User: What surface does this two-helix minibinder cover on the catalytic region of a Bacteroidota diacylglycerol kinase?

Target: MQPKKLLFIINPKSGNNDKSTLEKQISRVCDKNKKEYALFYTTGENDKEKIEEKQDEYQADTLVACGGDGTVNMIAQLLLNSPAQLGIIPLGSANGLAYELDIEEDVEESLELLMIGNSISMDVIQINDEFICLHLSDLGFNAKMIKDFEESGERGMLSYAKSFFGSLMEKKTNEFRIEFNGSEKTVKAEMIVMANASSYGTGAVINPESKLDDGTFELVIFKPIPLKDLLSLTLESFLGDIKSSPYVEIYKVEKAKIYCKEAELLQIDGELKGVNQEIKAEILQGALRVISQK

Starting binder: MKRALRRAKRHYKMQKEFLEKLKLVAKEWLEENPGGDKERREEVKELIEAIEILIDFAEYYYKEEVKELKRAERQ

Backbone model:
């Protein structure tokens, strides 16, 4: 749906975010296209509640997340089952959902395409009746690596690679009992992924058969793998054939319950959610209208 | 230039940068641990070989994707 009245939610702390430049770009594009708009800046404190209050007053048909994956996820939560649609101006580092939706990284280009308003009805994964996952969520290796990277206080690809290497050298196996599709399975795994999308922001394809609108998500189980066998698994990932690996199991599911033998660190769309002994994941079909660049 | 071509190029650049940095980190680890556990050192050497192959494959895959996108554009 072509936007008529937009509320731009801006995270001023996003990496490539010059406040003055962004405001000028928004003003220029919206005025050129004769769109009504308002700006809201997040502070990191009670943003979801404050945005709800602003939206109750303003009644925008389009909320535009101007930030990284955390900003996108927060706005998406507010828009579940809403007639209002989500727009994205990708200002973060990974921008996982924006990448999956083929949204341009150039701010002015993404603003112009936002005005066209091509939208899709997107499925989301609800986790523990509280959180939503738009892109990828996982238990284990990747969540641990994210924690170590954030605690390092360093930024950039070299720092990320250091954290990844450290995690490889110290990777751990946990035991999980998983209920899905009317059955139950107990596995030893280094990571379990709840996937709505095909790849992590680094380009690693972990769910090659992903679809954002088929009423399912994928449960991807990474079993213990020796470092020497990483070559085979990685080649399979680049070929889009990771499901042929003896170290990977993939299931299409509408819901799953995961019980961790030892409490495991959870991440959702790049944000840490602490340690959890039990995870409930369920697809919310068509729950979110998102402006896509398709 | 089509959005698909820009997306493919960005994806490849991210993959390449990560893999090059990971290789650098692994090589530095070997230099810092010359008398370290022999088995662990061999595992890291195998990891470096895997990364080198992945860098070559990422470039190959990227070039093939570009060819296919350009062919589709001409239709």
């Amino acid at each position: 749906m072509q936007p008529k009245k937009l509320l731009f939610i801006i995270n001023p702390k996003s990496g490539n975010n010059d406040k003055s430049t962004l405001e000028k770009q928004i003003s220029r594009v919206c005025d050129k296209n004769k769109k009504e708009y308002a700006l809201f800046y997040t502070t990191g404190e009670n943003d979801k509640e404050k945005i709800e209050e602003k939206q109750d007053e303003y009644q925008a048909d389009t909320l535009v997340a101007c930030g990284g994956d955390g900003t996108v996820n927060m706005i998406a939560q507010l828009l579940l089952n809403s007639p209002a649609q989500l727009g994205i101006i990708p200002l973060g580092s990974a921008n996982g959902l924006a990448y999956e939706l083929d949204i341009e990284e150039d701010v002015e280009e993404s603003l112009e395409l936002l005005m066209i308003g091509n939208s899709i009805s997107m499925d989301v994964i609800q986790i523990n009746d509280e959180f939503i996952c738009l892109h990828l969520s996982d238990l284990g290796f990747n969540a641990k690596m994210i924690k170590d990277f954030e605690e390092s206080g360093e930024r950039g690809m070299l720092s990320y690679a250091k954290s990844f290497f450290g995690s490889l050298m110290e990777k751990k196996t946990n035991e999980f009992r998983i209920e899905f599709n009317g059955s139950e399975k107990t596995v030893k795994a280094e990571m379990i992924v709840m996937a709505n999308a095909s790849s992590y922001g680094t380009g690693a394809v972990i769910n090659p058969e992903s679809k954002l609108d088929d009423g399912t998500f994928e449960l991807v189980i990474f079993k213990p793998i020796p470092l020497k066998d990483l070559l085979s698994l990685t080649l399979e990932s680049f070929l889009g054939d990771i499901k042929s690996s003896p170290y990977v199991e993939i299931y299409k599911v509408e819901k799953a319950k995961i019980y961790c033998k030892e409490a495991e660190l959870l991440q959702i769309d790049g944000e840490l959610k602490g340690v959890n002994q039990e995870i409930k994941a369920e697809i919310l079909q068509g729950a979110l209208r998102v402006i896509s660049q398709k | 230039m089509k959005r698909a071509l820009r997306r493919a190029k960005r994806h490849y650049k991210m993959q390449k940068e990560f893999l090059e940095k990971l290789k650098l980190v692994a090589k530095e680890w070997l230099e810092e641990n010359p008398g370290g556990d022999k088995e662990r050192r061999e595992e890291v050497k195998e990891l470096i070989e895997a990364i080198e192959i992945l860098i070559d494959f990422a470039e190959y895959y990227y070039k093939e994707e570009v060819k296919e996108l350009k062919r589709a554009e001409r239709q």

Advisor: It covers a largely hydrophobic face formed by target residues M157 to M169 and L227 to L239, plus a neighboring acidic patch around E104. All structures and binding effects here come from modeling, with no experimental test.

User: Binder R3 forms a salt bridge with target E104 and touches L113, L22 rests on target A161, F164 and F165, and I53 meets target L231. What does R3I/L22A/I53V do?

Advisor: It brings a predicted loss. V53 keeps its contact, but I3 cannot form the salt bridge and A22 only grazes A161. Lost charge pairing and thinner packing may both contribute.

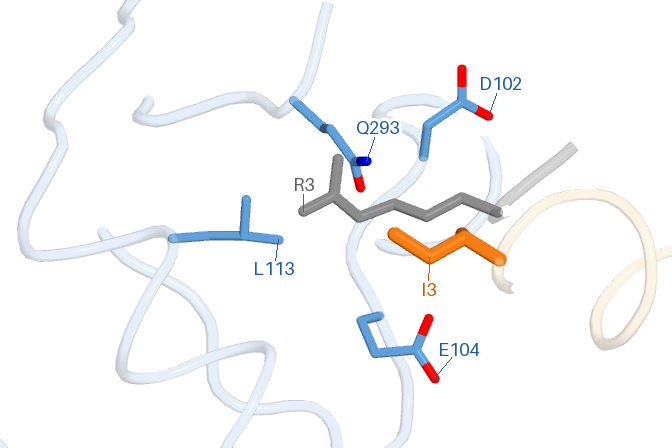
R3I beside target E104 and L113, with the old side chain gray, the new one orange and target residues blue. Only one of the repeated predictions is pictured each time, with dashes for its possible hydrogen bonds; some don't hold up in repeat predictions, and the text doesn't count them.

User: What about F18L/R40E/A50I? Binder F18 sits against target M157, Y160, A161 and F164, R40 hydrogen-bonds to the target's M169 backbone, and A50 touches L231.

Advisor: This candidate is expected to be a much weaker binder. The model cannot place it reliably, so no single mutation can be blamed, though leucine would offer less surface than the phenyl ring.

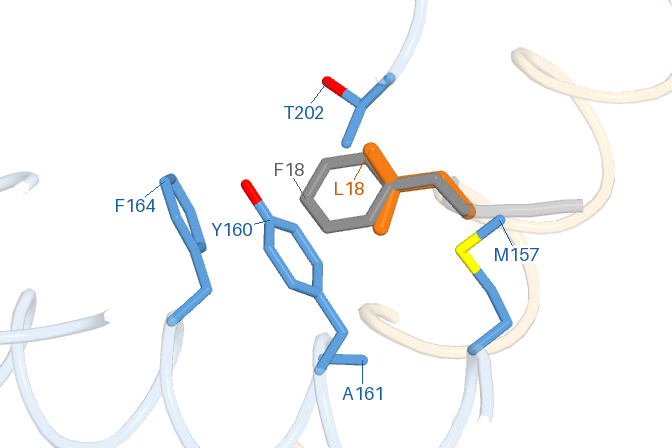
F18L with target M157, Y160, A161 and F164.

User: R3F/L24I/R40L changes both arginines, along with binder L24, which grazes target L158. What happens?

Advisor: Predicted binding is about unchanged, so the starting design remains the parent sequence. F3 lies against target D102, I103 and E104, L40 still touches M169, and I24 has no steady contact. Packing may offset the lost polar bonds.

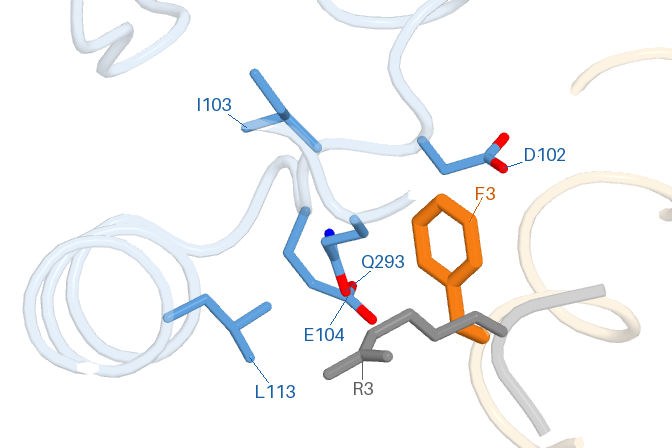
R3F with target D102, I103 and E104.

User: Binder H11 hydrogen-bonds to target Y99 and leans on it, while A50 meets L231. How does H11Q/A50D fare?

Advisor: It gives a predicted gain and becomes the parent sequence. Q11 only brushes Y99, D50 stays against L231, and binder L54 now reaches L231 too. The helices may sit more snugly, but the contacts do not clearly explain the gain.

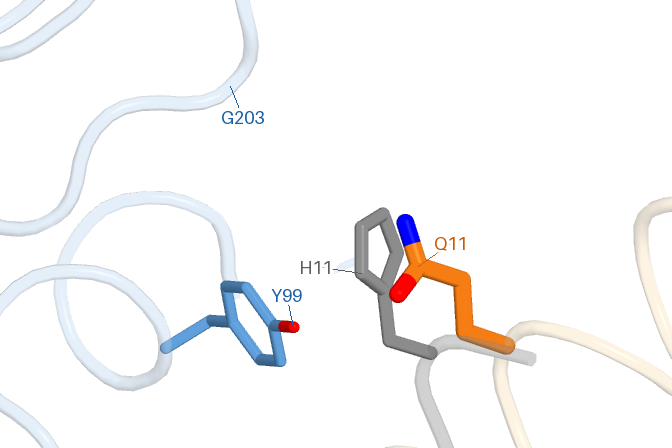
H11Q with target Y99 and G203.

User: Binder L54 now lies against target L231, T234 and L235, and L24 skims L158. What comes of L24G/L54H?

Advisor: A large predicted loss. H54 retains only L235, G24 has no steady contact, and binder F57 loses target F238. Polar histidine probably suits this greasy patch poorly, and glycine may also loosen the first helix.

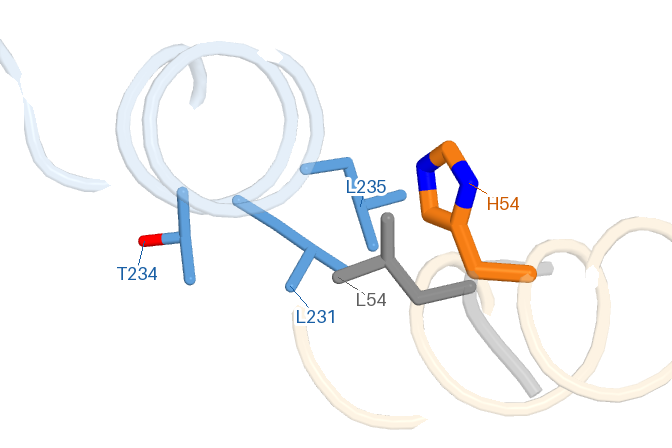
L54H with target L231, T234 and L235.

User: And R7I/W29R? Binder R7 pairs with target D102 and hydrogen-bonds to the Y99 backbone, while W29 rests on target F165.

Advisor: A weaker binder is expected. I7 touches Y99 but makes neither polar bond, and R29 meets F165 without an aromatic ring. Either change could be responsible.

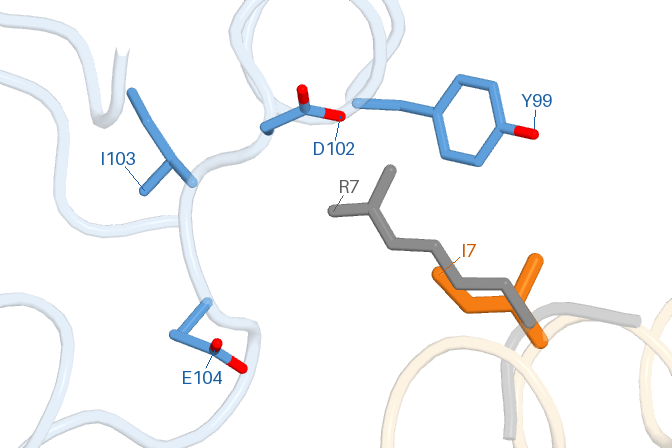
R7I with target Y99 and D102.

User: Binder R6 bridges target E104 and E109, E17 touches M157, and E46 grazes K228. What is the effect of R6K/E17K/E46R?

Advisor: The result is a predicted loss. All three keep their partners, although binder R7 loses its backbone hydrogen bond. The contacts explain little; added positive charge near target K228 might play a part.

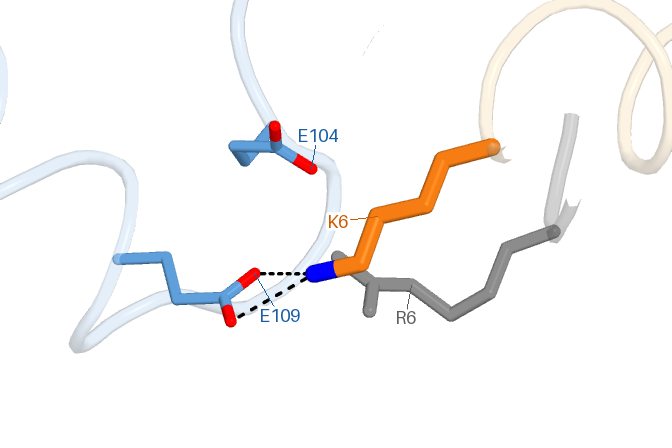
R6K with target E104 and E109.

User: Binder V25 nestles among target A161, K162 and F165, R40 bonds to M169, and L54 covers L231, T234 and L235. How about V25F/R40D/L54I?

Advisor: The predicted loss is large, and no dependable bound arrangement emerges. Phenylalanine may crowd the valine's space, but the other mutations could matter too. Both candidates with an acid at position 40 fare badly, whereas the one with leucine holds level.

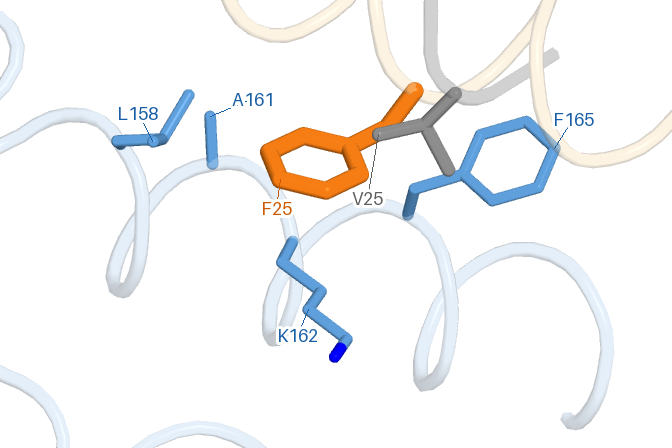
V25F with target A161, K162 and F165.

User: What does R7N/R10K/K21R do? Binder R7 pairs with target D102, R10 pairs with and lies along E105, and K21 rests on M157 and L158.

Advisor: This is expected to be a weaker binder. K10 keeps the salt bridge with less packing, and R21 keeps both neighbors, but N7 hardly reaches Y99 or D102. As with isoleucine, losing the long, charged side chain at position 7 is a plausible cause.

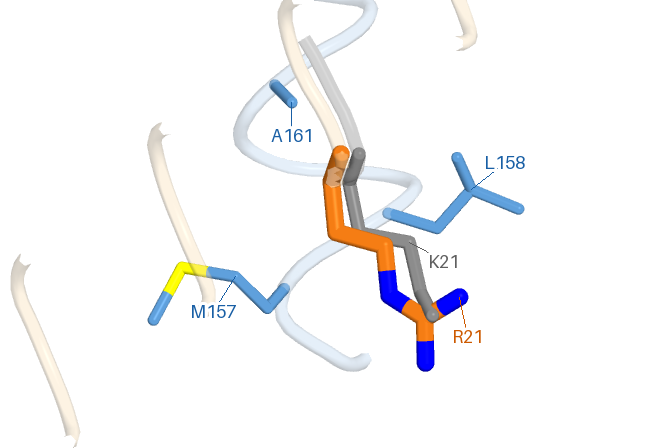
K21R with target M157 and L158.

User: Binder K13 has no steady target contact, Q15 touches target F238, and A58 just brushes that ring. What follows from K13E/Q15N/A58V?

Advisor: The candidate is expected to be a stronger binder and takes over as the parent sequence. N15 keeps F238 and adds a hydrogen bond to the target's T202 backbone, while V58 fills in against F238. E13 makes no steady contact. The shorter amide and larger hydrophobic group probably fit better, though their effects cannot be separated.

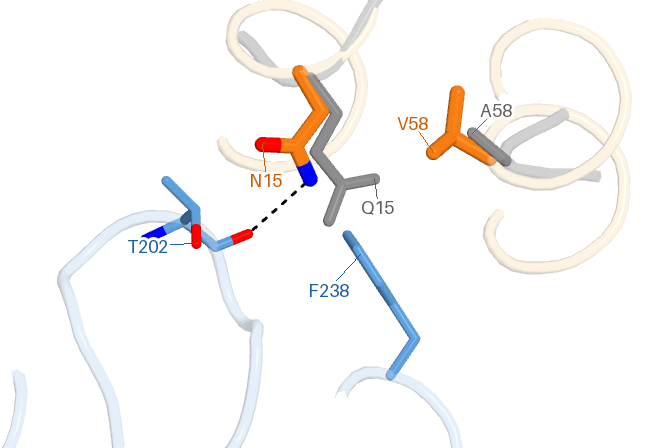
Q15N and A58V with target T202 and F238.

User: Binder Y61 lies on target F238 and hydrogen-bonds to its backbone, while Y60 has no regular partner. What about Y60W/Y61F?

Advisor: There is essentially no predicted change. W60 also lacks a partner, and F61 keeps the packing without the hydrogen bond, suggesting that the hydroxyl is dispensable.

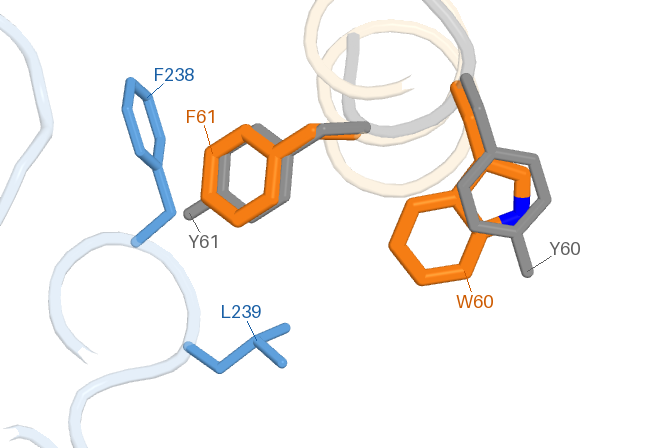
Y60W and Y61F with target F238 and L239.

User: Binder R6, R7 and R10 form salt bridges with target E104 and E109, D102, and E105, respectively. R10 also bonds to the S93 backbone. How does R6E/R7E/R10E fare?

Advisor: A far weaker binder is expected. E6 and E7 lose steady contact, and E10 sits close to the like-charged E105. The acidic patch probably repels the helix it previously attracted.

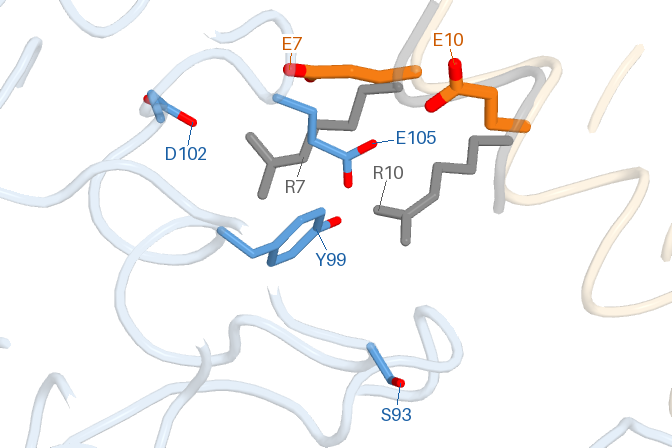
R7E and R10E with target S93, Y99, D102 and E105.

User: Binder L24 skims target L158, and D50 touches L231. What happens with L24Q/D50H?

Advisor: That makes for a predicted loss. Q24 still skims L158, while H50 touches target K228 as well as L231. Removing a negative charge near that lysine might hurt, but D50 shows no salt bridge to it, so the cause is uncertain.

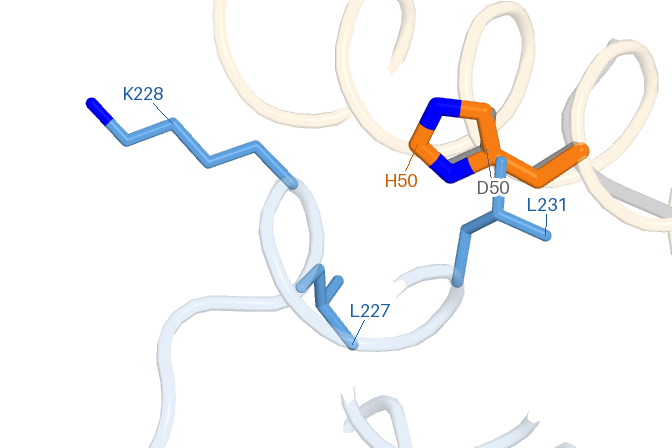
D50H with target K228 and L231.

User: And I53F/Y61F/K70R? Binder I53 meets target L231, Y61 bonds to F238, and K70 has no steady partner.

Advisor: Predicted binding stays about level. F53 reaches target L235 as well, F61 again keeps only its packing, and R70 remains unengaged. Position 53 seems to have room for a ring, without clear benefit.

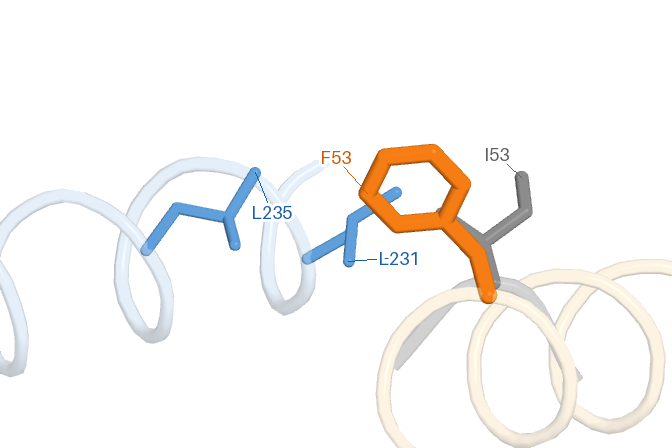
I53F with target L231 and L235.

User: Binder M14 grazes target M157, E17 rests on it, and K21 touches both M157 and L158. What does M14I/E17Y/K21L do?

Advisor: It yields a predicted loss, although each new residue keeps the same neighbors. The contacts do not account for this. E17 and K21 are one helical turn apart, so replacing them might remove a stabilizing charge pair within the binder.

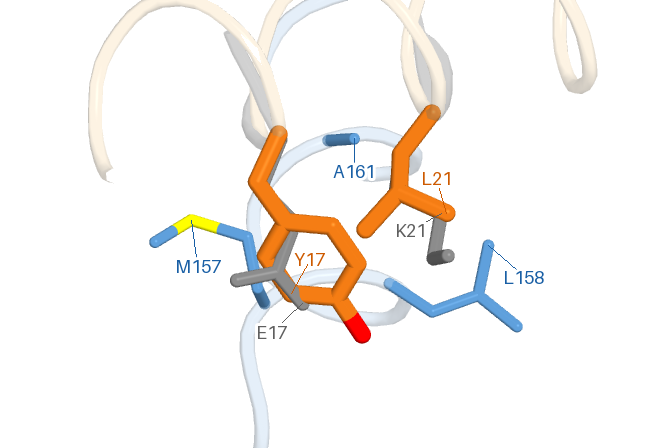
E17Y and K21L with target M157, L158 and A161.

User: Which design comes out best overall?

Advisor: The one carrying H11Q/K13E/Q15N/A50D/A58V. It has a confidently modeled interface and is expected to be a stronger binder than the starting design.

Its sequence is: MKRALRRAKRQYEMNKEFLEKLKLVAKEWLEENPGGDKERREEVKELIEDIEILIDFVEYYYKEEVKELKRAERQ

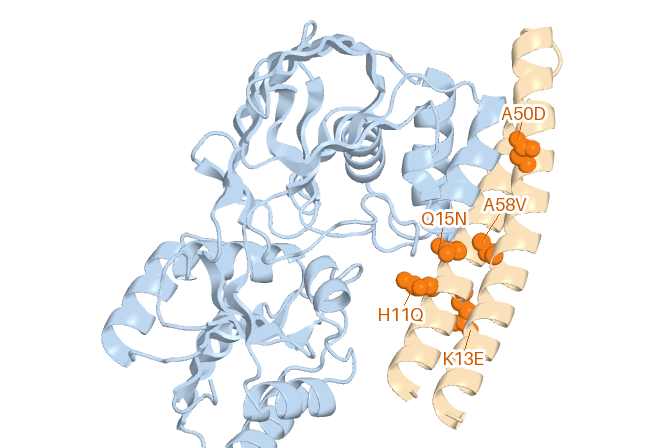
The final complex, with the target pale blue, the binder pale orange and side chains that differ from the start shown as orange spheres.

User: What does this target want from a binder?

Advisor: The predictions favor hydrophobic side chains at binder F18, L22, V25 and W29 against the target helix bearing A161, F164 and F165. They also favor L54, F57, V58 and an aromatic residue at 61 over the patch from target L231 to F238. Binder R6, R7 and R10 supply positive charge for target D102, E104, E105 and E109.

The best design also has N15 bonding to the target's T202 backbone, Q11 bonding to Y99, and D50 beside L231. Binder positions 3 and 53 appear to tolerate phenylalanine.

Since mutations come in groups, individual preferences remain inferences. The predictions argue most strongly against acids facing the acidic patch. They also discourage acids at binder position 40, smaller side chains at 18 or 22, extra bulk at 25, and histidine or isoleucine in place of L54.